The binder in this run covered a patch of a VRR-NUC domain-containing protein from Campylobacterales. Several strands there formed a largely hydrophobic floor, bordered by loops and by a helix that ended in a pair of glycines. The binder, a 94-residue minibinder, lay across it with its second and third helices.

Target sequence: MSEQQIQKKIIDYLNRIGAYSVKTVATNRAGTPDILACLNGKFIAIEVKRPGGRVTPLQEHHINEIKKAGGIAFVAHSVDEVKQNLEELI

Starting binder, the first reference: SPEVREQFLRFLEALQDVAKTNPEKFPPAFLSYLAKFIRENAGDEDMDEEAQSLELLMMQSMAELTRNDYGKSPEALAAFVERMRERFLRLEEQ

Structure prediction before any mutation:
């Protein structure tokens, strides 16, 4: 399953749970998380990778800086990982 | 870059308008404008580092806004936008 297919499934899930979400670019951009969302007053940033895929140092830096600022940011390889990371917010 | 700078300043002006006129819509407006900024600067490799630094600043600011529960007060939102402007000016000093 491609990253784009996983991204689409994640966006569909976010829409179903009532999030306002956007995809940042048509193709992956260095550092910037692929999906940004707002749900229940929380900023959410998701970097999408295929199973076994790894984040780059720049992607990791962006995730860490968002978390330091109080946002929810993480790497997801599937919709199930998104659900796990957002479990307490829902 | 003067073009990226001008885009960011217009973004801040738009957010000030939302803070003043429609504060309950500020978080989705911020996210929508952020996504627009990212799309408009995608693919410009010569501007990627400056644009990426501003994008990170905007995402950090959005995260800080959502951490605080008072983001619906027009006065608090206006102050928040001015703090973003101050962070931008410090970023330019680098």
């Amino acid at each position: 399953m491609s990253e784009q297919q996983i991204q689409k499934k994640i966006i569909d899930y976010l829409n179903r749970i009532g999030a306002y979400s956007v995809k940042t670019v048509a193709t992956n951009r260095a550092g910037t998380p692929d999906i940004l969302a707002c749900l229940n007053g929380k900023f959410i940033a998701i970097e999408v990778k295929r199973p076994g895929g790894r984040v780059t140092p720049l992607q990791e830096h962006h995730i860490n800086e968002i978390k330091k600022a109080g946002g929810i940011a993480f790497v997801a390889h599937s919709v199930d990982e998104v659900k796990q990371n957002l479990e307490e917010l829902i | 870059s003067p073009e990226v700078r001008e885009q960011f300043l217009r973004f801040l002006e738009a957010l000030q308008d939302v803070a003043k006129t429609n504060p309950e819509k500020f978080p989705p407006a911020f996210l929508s404008y952020l996504a627009k900024f990212i799309r408009e600067n995608a693919g410009d490799e010569d501007m990627d580092e400056e644009a990426q630094s501003l994008e990170l600043l905007m995402m950090q600011s959005m995260a800080e806004l959502t951490r605080n529960d008072y983001g619906k007060s027009p006065e608090a939102l206006a102050a928040f936008v001015e703090r973003m402007r101050e962070r931008f000016l410090r970023l330019e000093e680098q």

Every structure and outcome here reflects how a prediction model saw the interface, and none was measured in a lab.

## Round 1: Ala51, Leu56 and Met59

Three substitutions came together: alanine 51 to proline, leucine 56 to glutamate and methionine 59 to tyrosine. Ala51 had no regular target contact, Leu56 lay against target His62 and Glu65, and Met59 against target Pro33, Phe43 and Ile66.

The variant was predicted to bind much more weakly and had no reliable pose. A helix-disrupting proline, an acid beside target Glu65 or a bulky ring could each have been responsible.

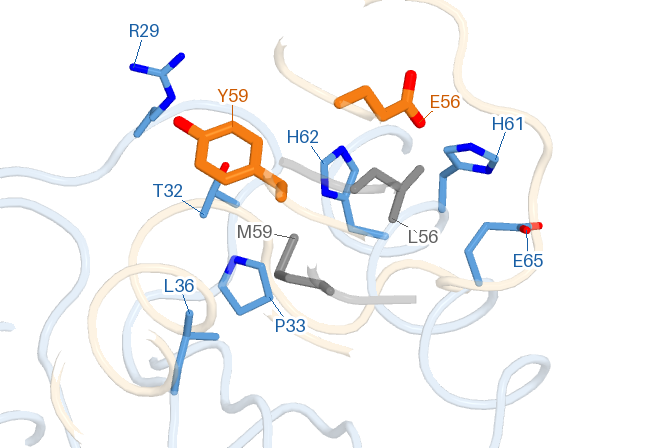
Methionine 59 to tyrosine and leucine 56 to glutamate on the earlier pose, near target Pro33, His62 and Glu65, with old side chains gray, new ones orange and target residues blue. Each close-up shows one of several predicted models, with close polar atoms joined by dashes; the description keeps to bonds found in a majority of the models.

## Round 2: Ala63

Alanine 63 to glycine removed a methyl group that had rested on target Ala69.

Predicted binding became much tighter, and this design became the reference. Gly63 only grazed target Ile66, Ala69, Gly70 and Gly71. Binder Pro27 and Phe30 gained contact with target Phe43, while some third-helix contacts lapsed. Losing the methyl probably let the binder settle closer to the end of the target's helix.

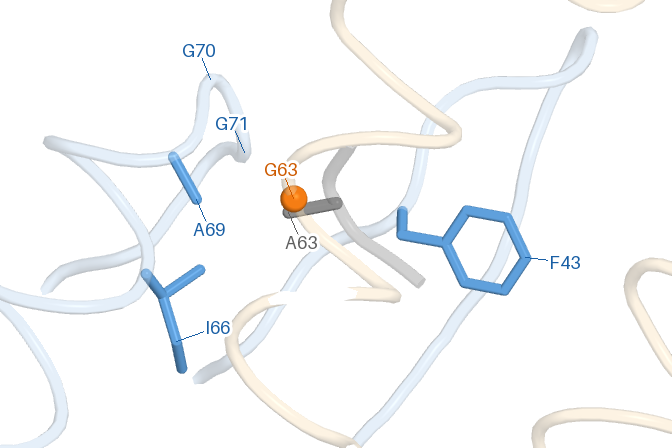
Alanine 63 to glycine, beside target Ala69, Gly70 and Gly71.

## Round 3: Met62

Methionine 62 to glycine removed a side chain that had touched target Leu36, Phe43 and Ile66.

Much weaker binding was predicted, with no dependable placement. The substitution likely left a hole in the hydrophobic center and loosened the binder's helix.

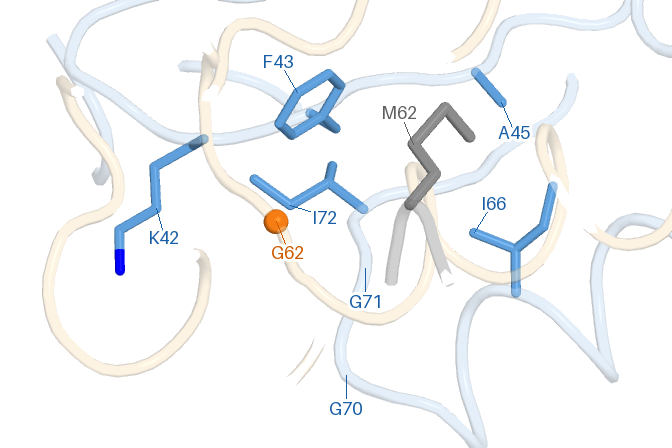
Methionine 62 to glycine on the earlier pose, near target Phe43 and Ile66.

## Round 4: Leu31, Met47 and Arg67

This round combined leucine 31 to glutamine, methionine 47 to leucine and arginine 67 to glutamate. Leu31 had nestled among target Tyr20, Leu36, Ala37, Cys38 and Phe43. Met47 had no lasting contact, and Arg67 touched target Gly70 and hydrogen-bonded to the Ala69 backbone.

The model predicted far weaker binding and could not place the binder confidently. Burying a polar amide at 31 was one plausible cost. Another was putting an acid at a helix's C-terminal end, where exposed carbonyls favor positive charge.

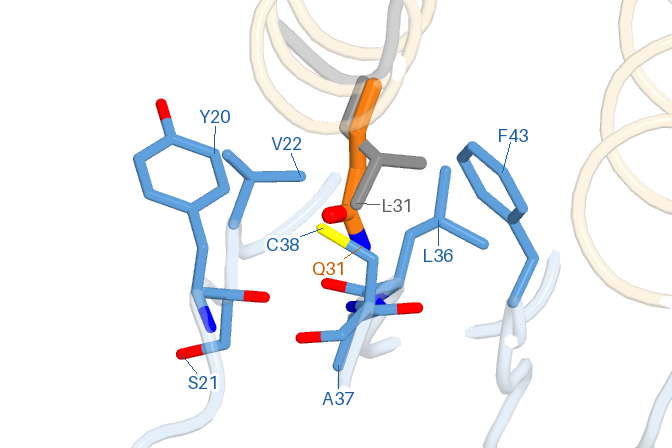
Leucine 31 to glutamine on the earlier pose, among target Tyr20, Leu36 and Phe43.

## Round 5: Glu45, Gly63 and Thr66

The substitutions were glutamate 45 to histidine, glycine 63 to threonine and threonine 66 to glutamate. Glu45 lacked a regular contact, and Gly63 skimmed the end of the target's helix. Thr66 touched target Lys42, Gly70 and Gly71 and hydrogen-bonded to the Phe43 backbone.

Together they were predicted to bind much more weakly, and the pose became uncertain. Larger side chains at 63 and 66 may have crowded a close approach.

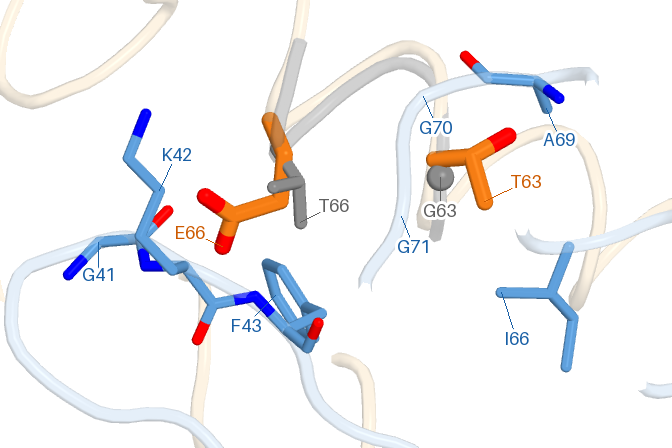
Threonine 66 to glutamate and glycine 63 to threonine on the earlier pose, near target Lys42, Phe43 and Gly71.

## Round 6: Pro27

Proline 27 to phenylalanine replaced a compact ring that had leaned on target Cys38 and Phe43.

The variant was predicted to bind more weakly. Phe27 additionally reached target Gly41 and Lys42, but binder Phe30 lost target Phe43, and binder Met62 lost target Leu36 and Ile66. The larger ring may have disturbed neighboring packing.

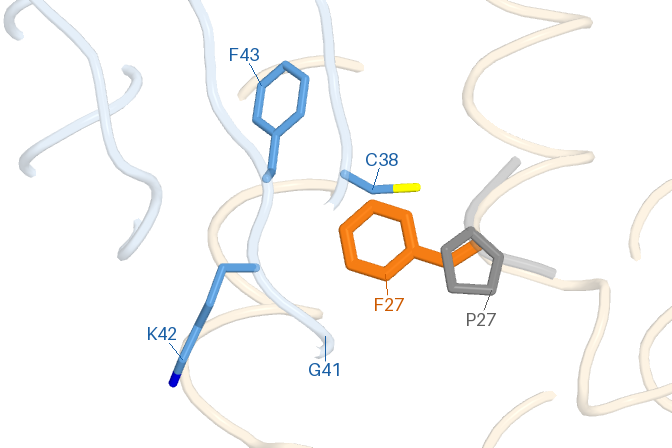
Proline 27 to phenylalanine, beside target Cys38, Gly41, Lys42 and Phe43.

## Round 7: Pro27 again

Proline 27 to methionine put a flexible chain at the same site against target Cys38 and Phe43.

Predicted binding was about the same, so the reference stayed. Met27 touched the same residues as phenylalanine had, with the same losses nearby, so those losses alone could not explain the previous round. Methionine may simply have adapted more easily.

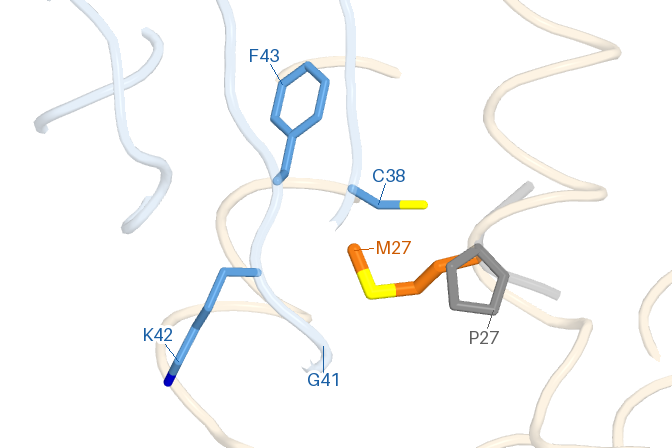
Proline 27 to methionine, beside target Cys38, Gly41, Lys42 and Phe43.

## Round 8: Ser32, Met59 and Thr66

Serine 32 to lysine accompanied methionine 59 to leucine and threonine 66 to serine. Ser32 had brushed target Tyr20, and Met59 touched target Pro33, Leu36 and Ile66. Thr66 sat against target Lys42, Gly70 and Gly71, hydrogen-bonding to the Phe43 backbone.

This design was predicted to bind much more tightly, and all three substitutions entered the reference. Lys32 still only brushed target Tyr20, while Leu59 met target Leu36, His62 and Ile66. Ser66 kept the bond to target Phe43 and added one from its backbone to target Lys42. Binder Gly63 formed a backbone-to-backbone hydrogen bond with target Gly71. A closer fit seemed likely, though no single substitution could be credited.

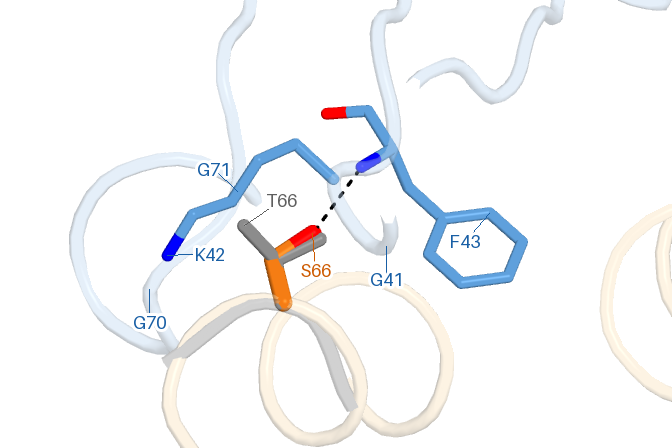
Threonine 66 to serine, beside target Lys42, Phe43 and Gly71.

## Round 9: Glu3, Pro27 and Leu56

Glutamate 3 to lysine joined proline 27 to phenylalanine and leucine 56 to aspartate. Glu3 had no steady target contact, Pro27 touched target Cys38 and Phe43, and Leu56 lay on target Glu65.

The prediction was for much weaker binding. Lys3 found no partner, Phe27 again extended to target Gly41 and Lys42, and Asp56 merely grazed target His62. Repulsion between Asp56 and target Glu65 may have added to the ring's cost.

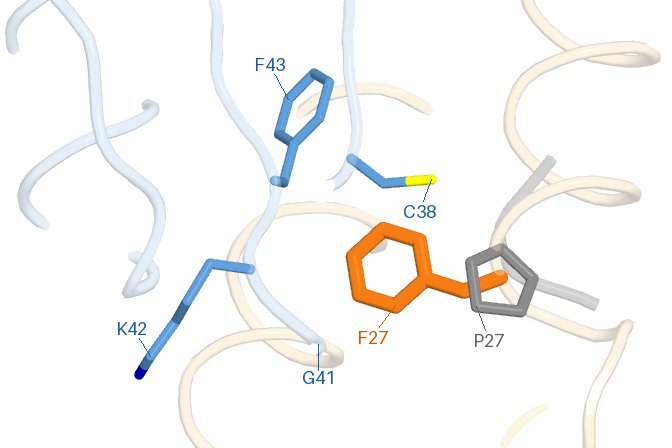
Proline 27 to phenylalanine, near target Cys38 and Phe43.

## Round 10: Pro27 alone

Proline 27 to phenylalanine was tried by itself on the current reference, where the proline met target Cys38 and Phe43.

It was predicted to bind more weakly, though less severely than in round 9, implicating that round's other substitutions too. Phe27 reached target Gly41 and Lys42, but binder Leu59 and Met62 lost target Leu36. The rigid ring again seemed a poor fit.

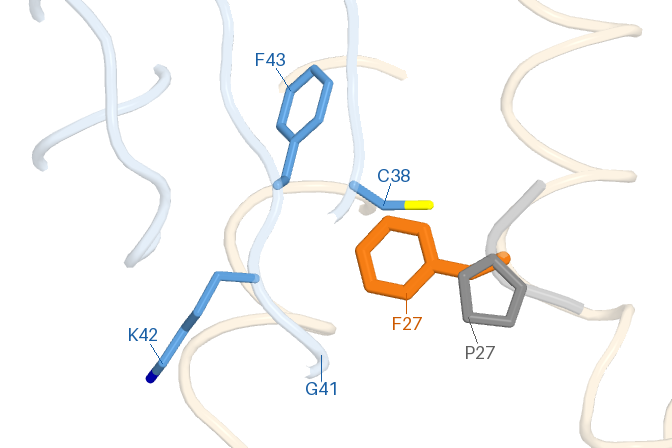
Proline 27 to phenylalanine, with target Cys38, Gly41, Lys42 and Phe43.

## Round 11: Gln60

Glutamine 60 to arginine replaced a side chain that had hydrogen-bonded to target Glu65.

Predicted binding was far weaker. Although a salt bridge might have been expected, Arg60 made no steady target contact, and the pose shifted. Glutamine's length and geometry apparently mattered more than an opposite charge.

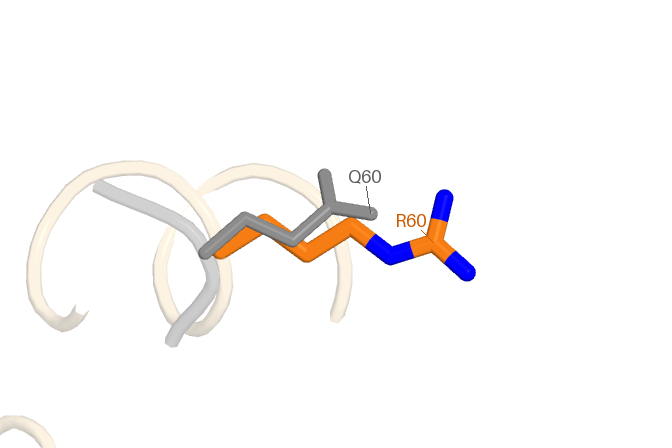
Glutamine 60 to arginine, with the old binder laid onto the new pose and no target residue close enough to draw.

## Round 12: Pro28, Ile38 and Glu55

The substitutions were proline 28 to alanine, isoleucine 38 to valine and glutamate 55 to methionine. Pro28 had touched target Tyr20, Ile38 touched target Thr24 and Thr32, and Glu55 hydrogen-bonded to target Thr32.

The variant was predicted to bind about as tightly as the reference and was not kept. Ala28 still met target Tyr20, Val38 retained only target Thr32, and Met55 lay against target Ala30 and Thr32. New packing may have offset the lost hydrogen bond.

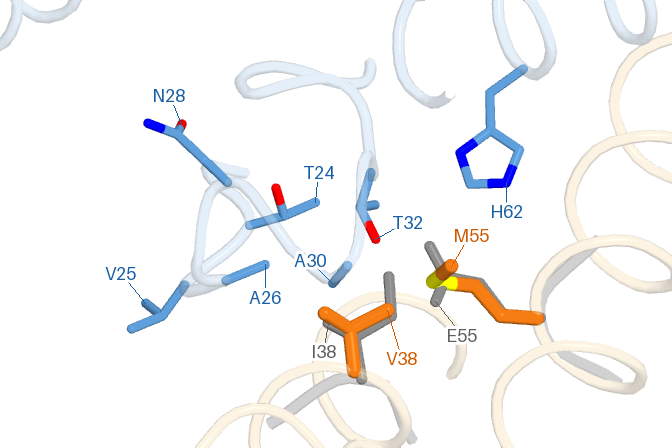
Glutamate 55 to methionine and isoleucine 38 to valine, near target Thr24, Ala30 and Thr32.

## Round 13: Gly43

Glycine 43 to serine altered a binder loop residue with no regular target contact.

Predicted binding hardly changed, and the reference stood. Ser43 only brushed target Thr27, probably too lightly to matter.

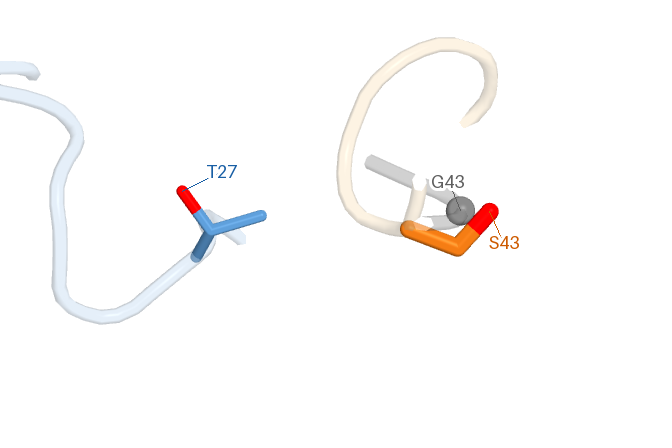
Glycine 43 to serine, near target Thr27.

## Round 14: Glu64, Leu65 and Arg67

Glutamate 64 to phenylalanine came with leucine 65 to isoleucine and arginine 67 to tyrosine. Glu64 had grazed target Ala69, and Leu65 rested on target Phe43. Arg67 touched target Ala69 and Gly70 and hydrogen-bonded to the backbones of Lys68 and Ala69.

Far weaker binding was predicted, without a trustworthy pose. Tyrosine probably could not cap the target's helix as arginine had, but the other substitutions could also have contributed.

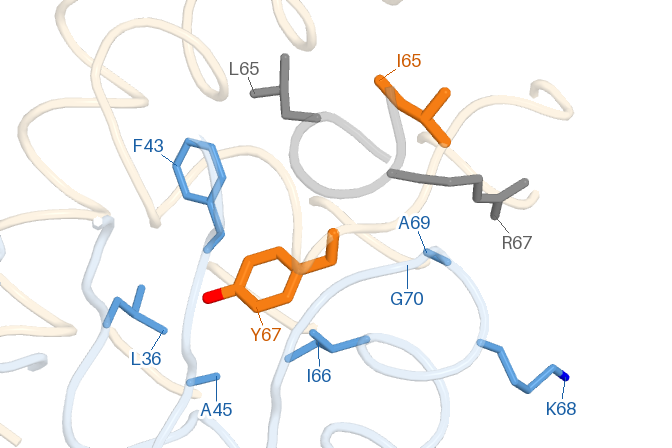
Arginine 67 to tyrosine and leucine 65 to isoleucine on the earlier pose, near target Phe43, Lys68 and Ala69.

## Round 15: Leu65

Leucine 65 to valine shortened a side chain lying against target Phe43.

The design was predicted to bind much more weakly. Val65 still touched target Phe43, but the bond between binder Gly63 and target Gly71 disappeared, as did binder Met62's contact with target Ile66. Valine, like isoleucine, branches next to the backbone and suits helices less well than leucine, so it may have unsettled this stretch.

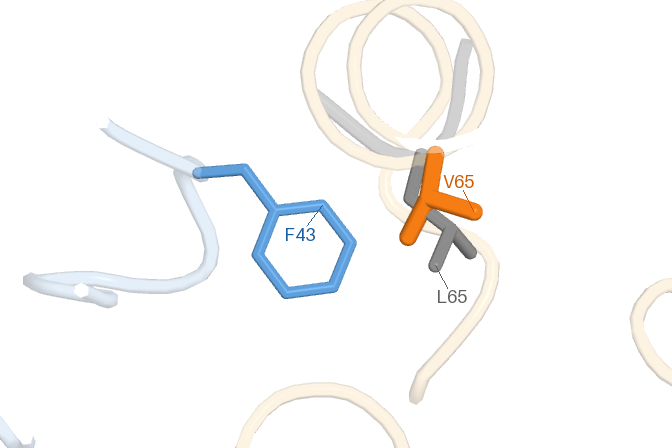
Leucine 65 to valine, beside target Phe43.

## Round 16: Leu31, Leu59 and Gly63

This round combined leucine 31 to glutamine, leucine 59 to glycine and glycine 63 to asparagine. Leu31 had covered the target's strands from Tyr20 to Phe43, Leu59 touched target Leu36, His62 and Ile66, and Gly63 bonded to target Gly71.

Predicted binding was much weaker, and no convincing pose emerged. Losing either hydrophobic anchor, or crowding position 63, might have sufficed.

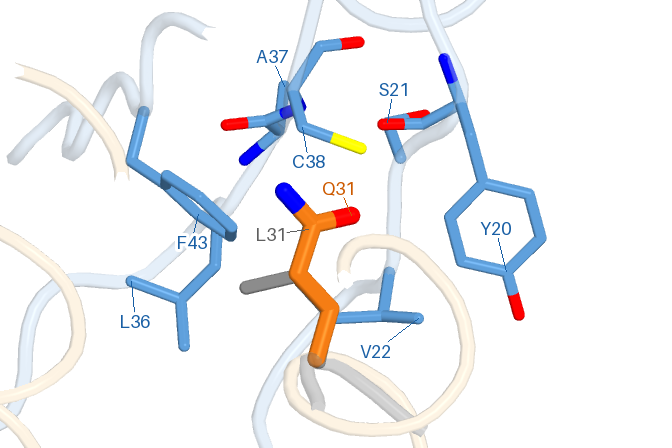
Leucine 31 to glutamine on the earlier pose, near target Tyr20, Cys38 and Phe43.

## Round 17: Met47, Glu55 and Leu59

Methionine 47 to alanine joined glutamate 55 to methionine and leucine 59 to glutamine. Met47 had touched target Asn28, Glu55 bonded to target Thr32, and Leu59 met target Leu36, His62 and Ile66.

The combination was predicted to bind more weakly. Ala47 lost contact, Met55 lay on target Ala30 and Thr32, and Gln59 hydrogen-bonded to target His62 but left Leu36. Since Met55 had been tolerated in round 12's combination, lost packing at 47 or 59 seemed the likelier cause.

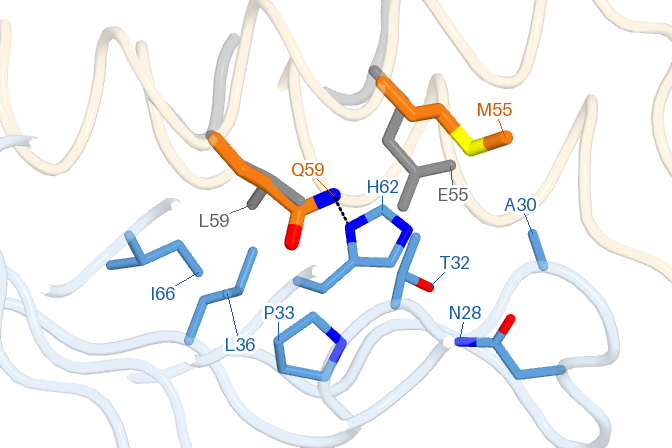
Leucine 59 to glutamine and glutamate 55 to methionine, near target Thr32, Leu36 and His62.

## Round 18: Gly63

Glycine 63 to alanine restored a methyl group where the binder's backbone had bonded to target Gly71.

Weaker binding was predicted. Ala63 touched target Phe43 and Ala69, but the backbone bond was gone, and binder Pro27 and Phe30 lost target Phe43. Even a methyl apparently held the chains apart.

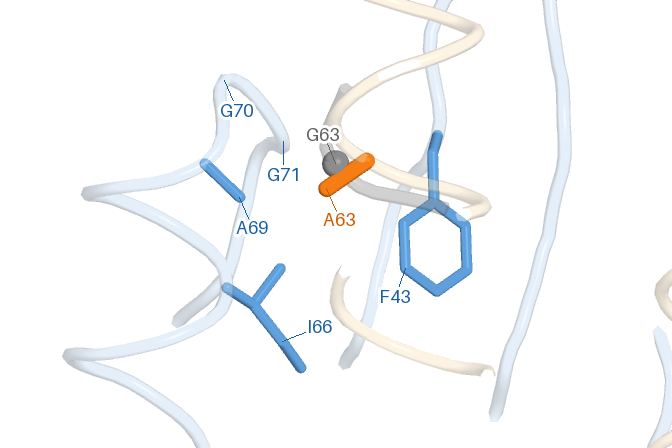
Glycine 63 to alanine, beside target Phe43, Ala69 and Gly71.

## What the target favored

The best design came from round 8. It carried Lys32, Leu59, Gly63 and Ser66, had a confidently modelled interface and was predicted to bind much more tightly than the start.

Final binder sequence: SPEVREQFLRFLEALQDVAKTNPEKFPPAFLKYLAKFIRENAGDEDMDEEAQSLELLMLQSMGELSRNDYGKSPEALAAFVERMRERFLRLEEQ

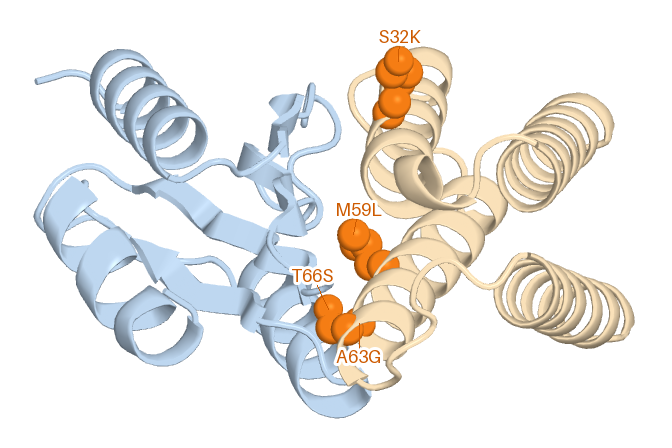
The final complex, with the target pale blue, the binder pale orange and side chains that differ from the start as orange spheres.

The predictions favored hydrophobic binder residues over target Leu36, Phe43 and Ile66: methionine at 62, leucine at 65 and, judging from combined substitutions, leucine at 31 and 59. Glycine at 63 allowed a close approach to target Gly71, and glutamine at 60 paired with target Glu65. Serine at 66 and arginine at 67 bonded to the target's backbone, though neither was tested alone.

Proline or methionine suited binder position 27, and position 43 tolerated serine. The predictions argued against phenylalanine at 27, arginine at 60, valine at 65 and added bulk at 63. Less directly, they disfavored an acid at 56 and polar replacements in the hydrophobic center.